Q: What chemical problem does this site pose for a nanobody?

A: The target, a prolyl-tRNA synthetase associated domain-containing protein from unclassified Alphaproteobacteria, presents hydrophobic side chains and exposed backbone amid charges of both signs. A binder must cover the greasy parts while satisfying the polar groups. All structures and outcomes here are computed predictions, not measurements.

Q: Here are the sequences, each numbered sequentially rather than by an antibody scheme.

Target: MSNGIKYDEKDLFRRLEELSIEFKTLTHRPLRTVAESKTLLAQLPGSHIKNLFLRDKKRTYFLLTAAQNRNIDLKKFRSAIGAKGTLSFGSRDSLMKLLGVEPGAVTPFGVMNDQDKNVTAFLDKSLIETPTINAHPLRNDMTTTLNINDLLKFMNAENHCPVLIDFDEISGLP

Starting binder: DVQLVESGGGLVQPGGSLRLSCAASESIDYIYIRAWYRQGPGEQRELVAVIVTETHINYADSVKGRFTISRDNAKNMVYLLMSNLRPEDTAVYYCNRGFRGPWGQGTQVTVSS

Predicted starting complex, target first:
């Protein structure tokens, strides 16, 4: 047991190297909003994402990784996944405890910190249709670019096989 | 496009058991939500069970404690183990990834003495 010590970006890079995953990382100023990220997006190829750390009434936790421009209706998402009651954002404390990141650095890489598998990871299906993806490596002043299949490889190696969500399919839900 | 094939239905006496199977032809690098639905004669299709992950499963109240949904990712199979079957469980059972089609042919379960 790690006694509350969480993996950082150096641990992530080491793990990616252990898995033979190629990646490139850009260091930049901390990005706290989508608007701030747009200048960086002009420089990087591949998909840009946003991440929602969510919980339901029973305090089951979810991480939804979606295309940055995706319109997410949380009521329809709740219905699609059968969550208990209304979905709400997880607290800053729960985010740090489970995924080891601050709110501005939420990322699918954070699942490496969820060793007890308390968080179910979801991935926007549209993201697997583009070969390259950009995600924060556990801190919001860096952005790591890698192949989408390698992100899937990483998430599976961390026992968080992602659940795909087809937002076009669920858009018809009440 | 994913092909979902339901099987395992049949005629069974009250109190009996059946295991339904749902085969898919998808990669194992990711998973989809899987659900079992059923539609009785003259009724609307209703949700029976949902599996998101092995630790995130939901059941309709009418089947809770009697039915078990499970997944075998290595075989791309989803199962519905139905125990202590009752006449009101008689229906065509469908496996689906979403809440709207496409629907397969389904598999008929008939519970009758």
């Amino acid at each position: 047991m790690s006694n509350g010590i969480k993996y950082d970006e150096k641990d992530l890079f080491r793990r990616l190297e252990e898995l033979s995953i190629e990646f490139k990382t850009l260091t930049h100023r901390p990005l706290r909003t989508v608007a701030e990220s747009k200048t960086l997006l002009a420089q990087l190829p591949g998909s840009h994402i946003k991440n929602l750390f969510l919980r339901d009434k029973k305090r089951t936790y979810f991480l939804l990784t979606a295309a940055q421009n995706r319109n997410i209706d949380l009521k329809k998402f709740r219905s699609a996944i059968g969550a208990k009651g209304t979905l709400s954002f997880g607290s800053r404390d729960s985010l740090m405890k489970l995924l080891g990141v601050e709110p501005g650095a939420v990322t699918p890489f954070g699942v490496m910190n969820d060793q007890d598998k308390n968080v179910t990871a979801f991935l926007d299906k549209s993201l697997i249709e583009t070969p390259t993806i950009n995600a924060h490596p556990l801190r919001n002043d860096m952005t790591t670019t890698l192949n989408i299949n390698d992100l899937l490889k990483f998430m599976n190696a961390e026992n968080h096989c992602p659940v795909l969500i087809d937002f076009d399919e669920i858009s018809g839900l009440p | 496009d994913v092909q979902l094939v339901e099987s395992g239905g049949g005629l069974v006496q009250p109190g009996g058991s059946l295991r339904l199977s749902c085969a898919a032809s998808e990669s194992i690098d990711y998973i989809y939500i899987r659900a079992w639905y059923r539609q009785g004669p003259g009724e609307q299709r209703e949700l029976v069970a949902v599996i998101v992950t092995e630790t995130h499963i939901n059941y309709a109240d009418s089947v809770k404690g009697r039915f078990t949904i499970s997944r075998d990712n290595a075989k791309n199979m989803v199962y519905l183990l139905m125990s202590n079957l009752r006449p009101e469980d008689t229906a065509v059972y469908y496996c689906n990834r979403g809440f709207r089609g496409p629907w397969g042919q389904g598999t008929q379960v008939t519970v009758s003495s």

The first design is I33Q+R97K. The binder's I33, in CDR1, rests against target I81 and V163, and its R97, in CDR3, forms a salt bridge with target E169. Is this predicted to be the better binder?

A: No, far worse, with no reliable binding mode. Glutamine brings polarity to a hydrophobic contact and lysine changes the bridge's geometry, but their effects cannot be separated.

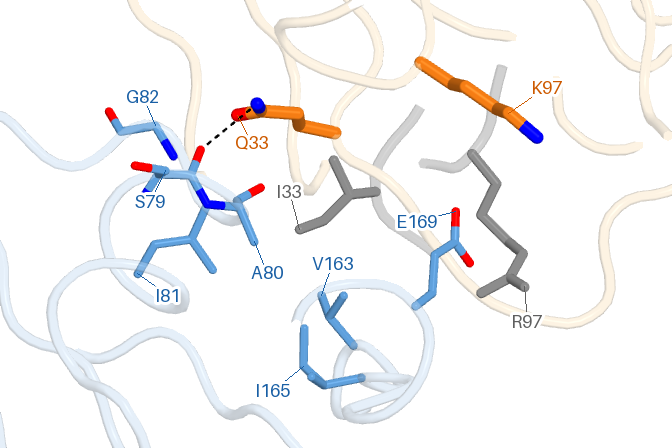
I33Q+R97K near target I81, V163 and E169, with old side chains gray, new ones orange and target residues blue. Throughout, dashed lines are the polar contacts of just the one model drawn; the discussion ignores those that don't recur across predictions.

Q: The binder's I57, in CDR2, has no consistent target contact. How does I57T alter the interaction?

A: It is predicted to enhance it, giving the best design so far. Threonine makes no consistent contact either. Target E169 trades its salt bridge with binder R97 for a backbone hydrogen bond with binder F99, but the contacts do not explain the gain.

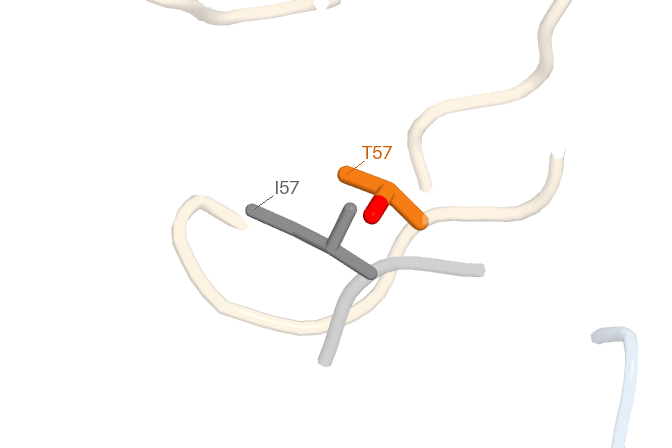
I57T, with no target residue close enough to draw.

Q: With T57 kept, binder I33 sits against target I81. Is I33L a gain, loss or wash?

A: A large predicted loss, with no dependable placement on the target. Leucine is similarly hydrophobic but branches farther from the backbone, so shape probably matters here.

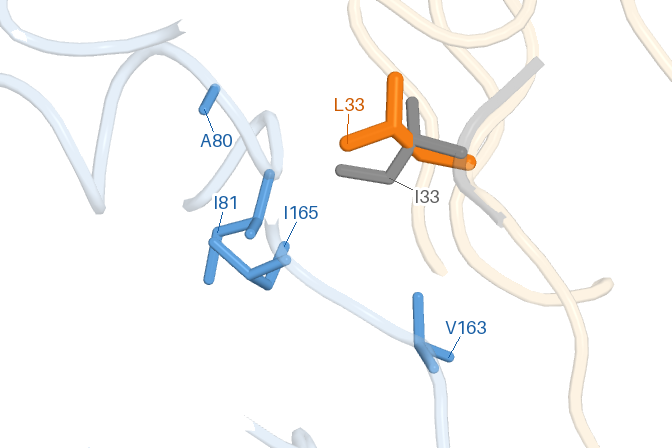
I33L beside target A80, I81, V163 and I165.

Q: The binder's Y32, in CDR1, leans on target L164. Should Y32V bind better?

A: No, the prediction is comparable, and Y32 stays. Valine has no lasting contact. Binder I31 gains target C161, while binder Y30, I33 and F99 lose target L152, I81 and A80, respectively. The ring seems dispensable.

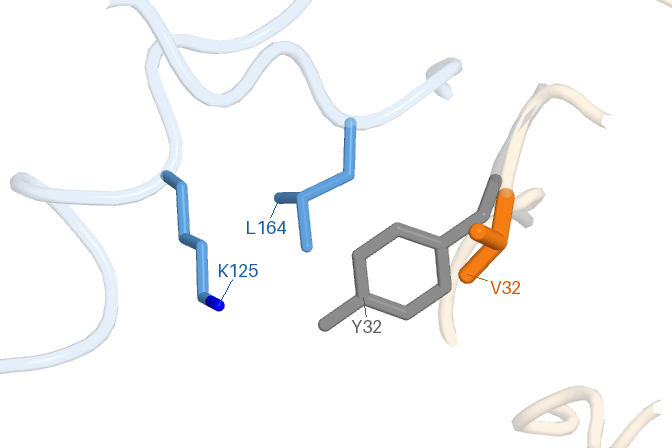
Y32V with target K125 and L164.

Q: In CDR3, binder G98 makes a backbone hydrogen bond to target E169. What does G98R do?

A: It leaves the predicted interaction about the same and is not kept. Arginine hydrogen-bonds to the backbone of target S79 and A80 and lies against A80, but binder positions 98 and 99 lose their bonds to E169. The exchange may simply balance.

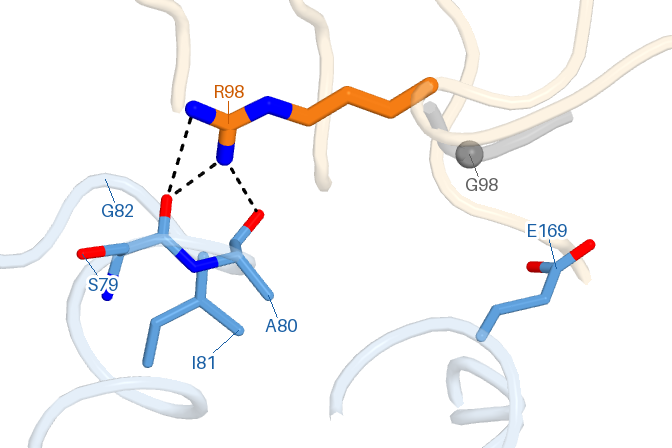
G98R near target S79, A80 and E169.

Q: The binder's N58, in CDR2, touches target G82. Gain, loss or wash for N58D?

A: A predicted loss. Aspartate forms a salt bridge with target K84, while binder G98 loses its bond to target E169. The bridge may not repay the cost of drawing a carboxylate away from water.

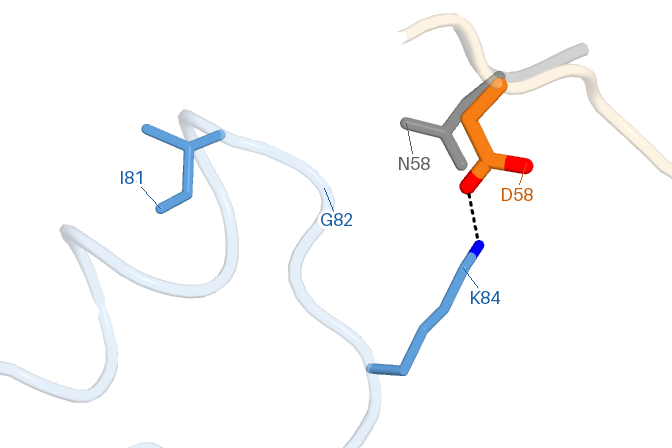
N58D beside target I81, G82 and K84.

Q: Binder V52, also in CDR2, nestles against target I81, F122 and V163. Is V52T expected to bind better?

A: No, worse. Threonine retains only I81, and binder G98 again loses its bond to target E169. It nearly matches valine's shape, so its hydroxyl is probably unwelcome in this hydrophobic cluster.

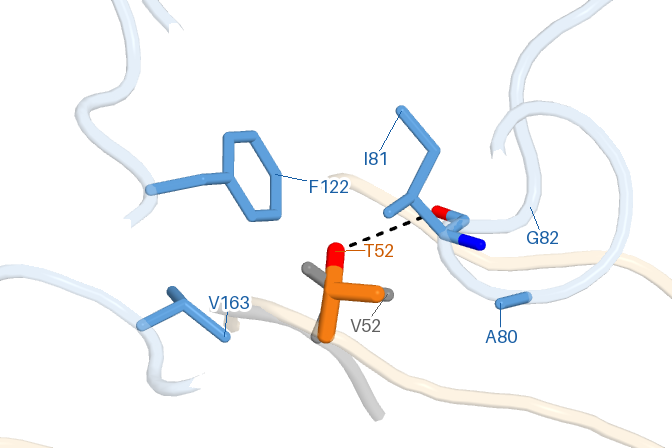
V52T facing target I81, F122 and V163.

Q: Binder R97 currently lies near a like charge, target K125. How does R97Y change the interaction?

A: The prediction is sharply diminished, with no credible docked arrangement. Any relief from repulsion is apparently outweighed. Arginine may matter for the nearby acidic surface or the loop's shape, though its listed proximity to K125 cannot explain this.

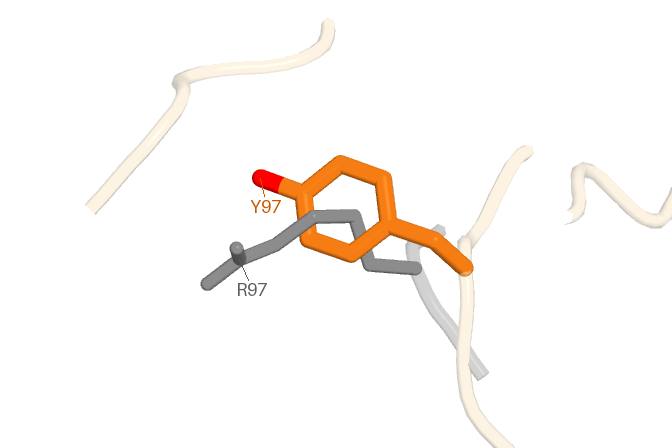
R97Y, with no target residue near enough to show.

Q: In CDR3, binder R100 hydrogen-bonds to the backbone of target D168 and rests on E169. Is R100I a gain, loss or wash?

A: A large predicted loss, leaving the binding mode uncertain. Isoleucine has neither a side-chain hydrogen-bond donor nor a positive charge, which probably suits this acidic stretch poorly.

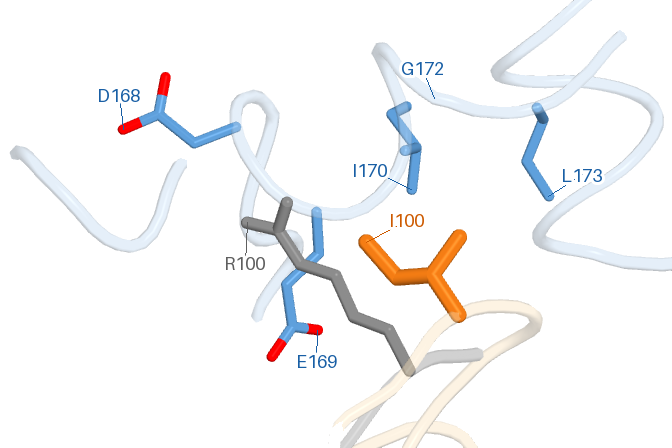
R100I beside target D168, E169 and I170.

Q: The binder's Y30, in CDR1, covers target I128, L152 and L164. Is Y30S predicted to improve binding?

A: No, it is far worse, and no convincing complex emerges. Serine is presumably too small and polar to cover those hydrophobic side chains.

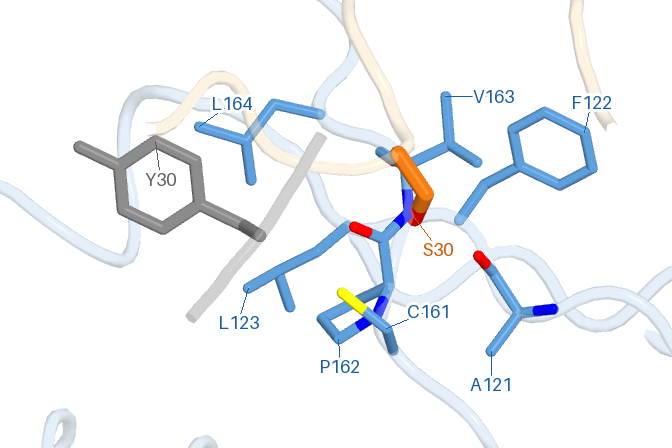
Y30S laid onto the earlier design's pose, near target P162, V163 and L164.

Q: Next is H56Y+G98R. Binder H56, in CDR2, hydrogen-bonds to the backbone of target I81, and binder G98 has its backbone bond to target E169. What happens to the interaction?

A: It is predicted to strengthen, making this the best design so far. Binder Y56 hydrogen-bonds to target D56 and lies against T60, F62 and I81, while binder R98 again engages target S79 and A80.

Elsewhere, binder I33 reaches target A80, binder N58 bonds to the target's I81 backbone, and framework D61 forms a salt bridge with target K84. Binder Y30 loses target L152, and binder F99 its bond to target E169. Since G98R alone was a wash, tyrosine probably drives the gain, perhaps in cooperation with arginine.

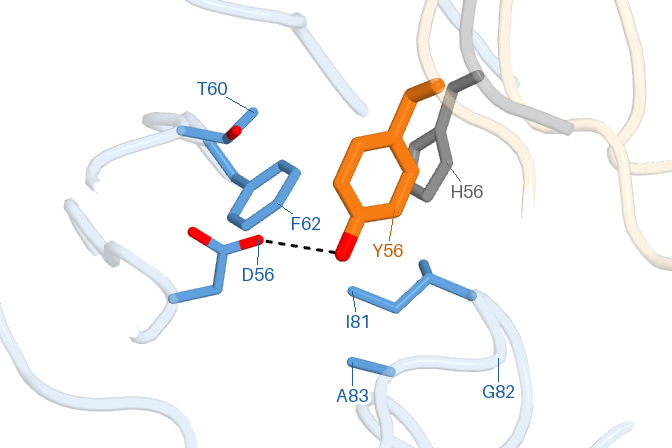
H56Y among target D56, T60, F62 and I81.

Q: With both carried forward, binder Y32 touches target L164, and binder V52 meets target I81, F122 and V163. Gain, loss or wash for Y32V+V52W?

A: A large predicted loss, without a trustworthy placement. Y32V was tolerated on an earlier background, so the likelier cause is tryptophan crowding a space that fits valine, though V52W is not tested alone.

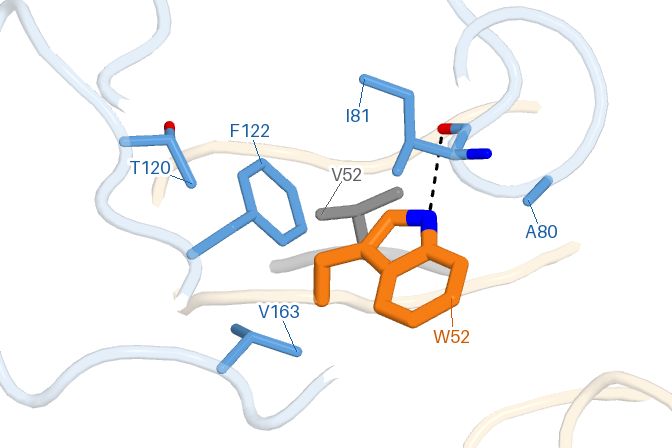
V52W near target I81, T120, F122 and V163.

Q: Binder Y56 bonds to target D56 and contacts T60, F62 and I81, while binder R98 holds target S79 and A80. Is Y56T+R98L the better binder in prediction?

A: No, far worse, and its position on the target is unresolved. Threonine lacks tyrosine's reach and leucine lacks arginine's hydrogen-bond donors. Either or both could be responsible.

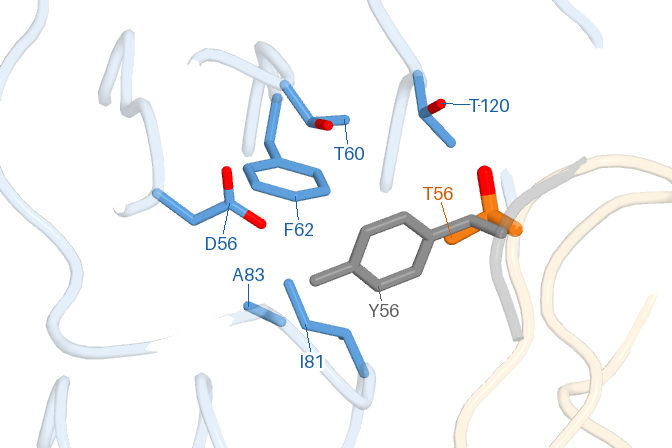
Y56T with target D56, T60, F62 and I81.

Q: Starting from those same contacts of binder Y56, how does Y56F affect the interaction?

A: It is predicted to weaken greatly, with no reliable complex. Only the hydroxyl is removed, which points to its bond with target D56. Histidine supported a complex in earlier designs, so this position may need a ring with a polar group.

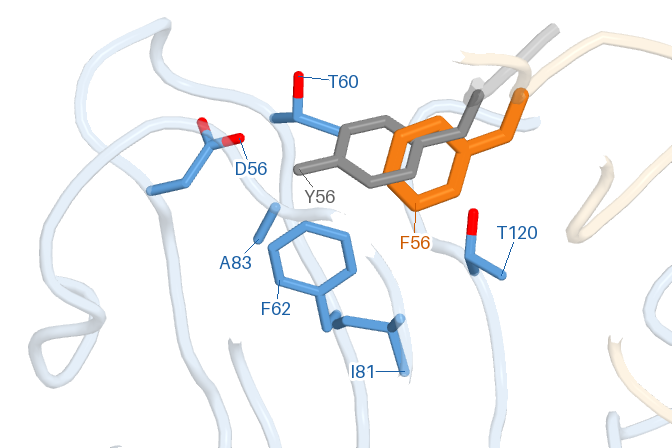
Y56F next to target D56, T60, F62 and I81.

Q: Binder T53, in CDR2, only grazes target T120 and V163. Is T53I a gain, loss or wash?

A: A large predicted loss, with no well-defined binding mode. Such light contacts do not explain it, although the hydroxyl could support the loop's shape.

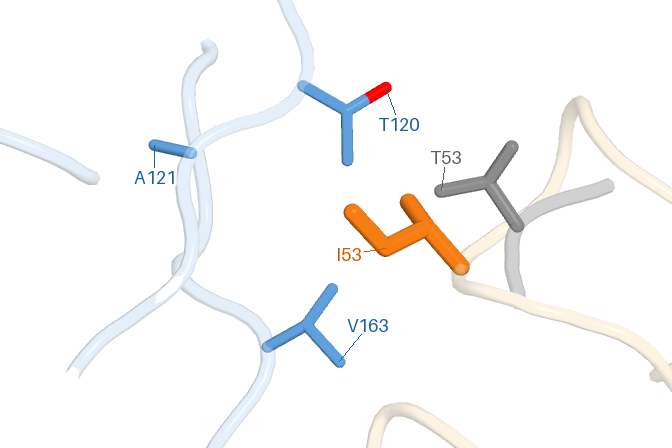
T53I laid onto the earlier design's pose, near target T120, A121 and V163.

Q: The binder's F99, in CDR3, lies against target L173. Is F99G expected to bind better?

A: Yes, and it becomes the best design so far. Glycine only brushes target E169, I170 and L173, but binder R100 exchanges its packing against E169 for a backbone-to-backbone hydrogen bond with it. Glycine's flexibility may let the loop settle into that pairing.

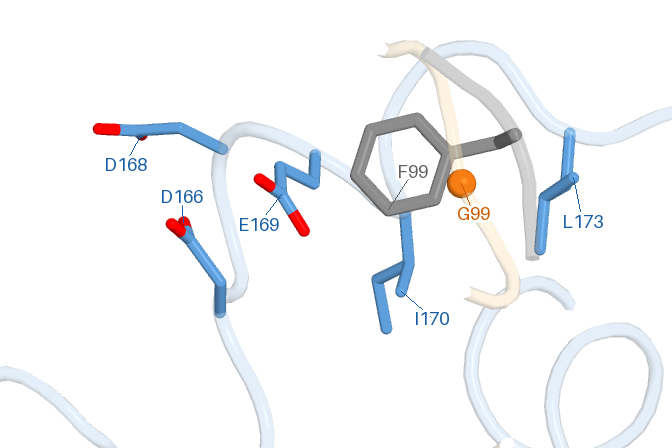
F99G beside target E169, I170 and L173.

Q: With G99 in place, binder Y30 contacts target I128, P162 and L164. What does Y30A do to the interaction?

A: It diminishes it greatly in prediction. Alanine just skims target C161, P162 and L164. Binder D29 loses its contact with target L152 and its backbone bond to N156, and binder R100 loses its backbone bond to target E169. As with serine, removing the ring probably removes an anchor.

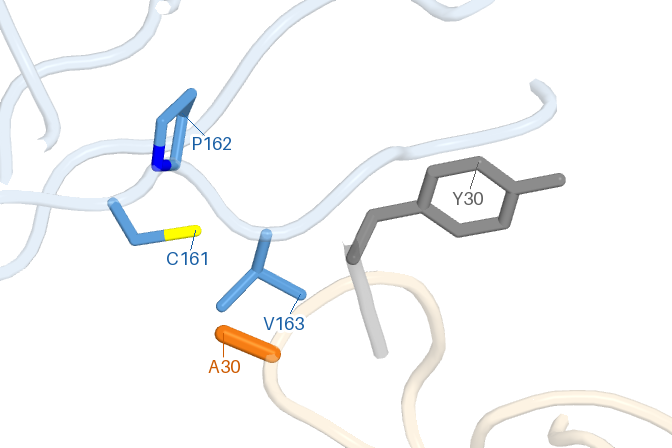
Y30A near target C161, P162 and V163, with the old binder laid onto the new pose.

Q: Which design is best overall?

A: H56Y+I57T+G98R+F99G, which is predicted to bind far better than the start, with a confidently modelled interface.

Final binder: DVQLVESGGGLVQPGGSLRLSCAASESIDYIYIRAWYRQGPGEQRELVAVIVTETYTNYADSVKGRFTISRDNAKNMVYLLMSNLRPEDTAVYYCNRRGRGPWGQGTQVTVSS

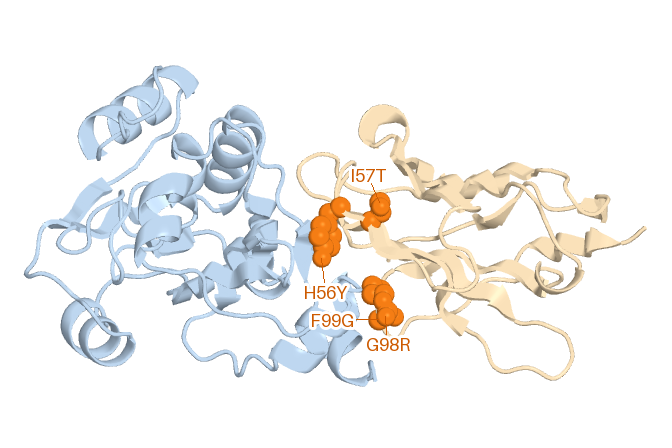
The final complex, with the target pale blue, the binder pale orange and side chains differing from the start as orange spheres.

Q: What does this target want from a binder?

A: The predictions favor closely fitted hydrophobic contacts bordered by hydrogen bonds. In CDR1, that means a large ring at 30 over target I128, P162 and L164, and isoleucine at 33 against target A80, I81 and I165. Binder I31 pairs its backbone with target P162 and L164 throughout the starting and final models' shared strand contact, though it is never mutated. Position 32 appears more forgiving.

In CDR2, they favor valine at 52 against target I81, F122 and V163, and tyrosine at 56 reaching target D56. Threonine is preferred at 53 and 57 for unclear reasons, and asparagine over aspartate at 58. In CDR3, they favor arginines at 97 and 100 near target E169 and glycine at 99, with arginine accommodated at 98.

They disfavor shrinking the binder's 30, changing the branching at 33, adding polarity or probably bulk at 52, removing the hydroxyl at 56, and putting hydrophobic or aromatic side chains at 97 or 100.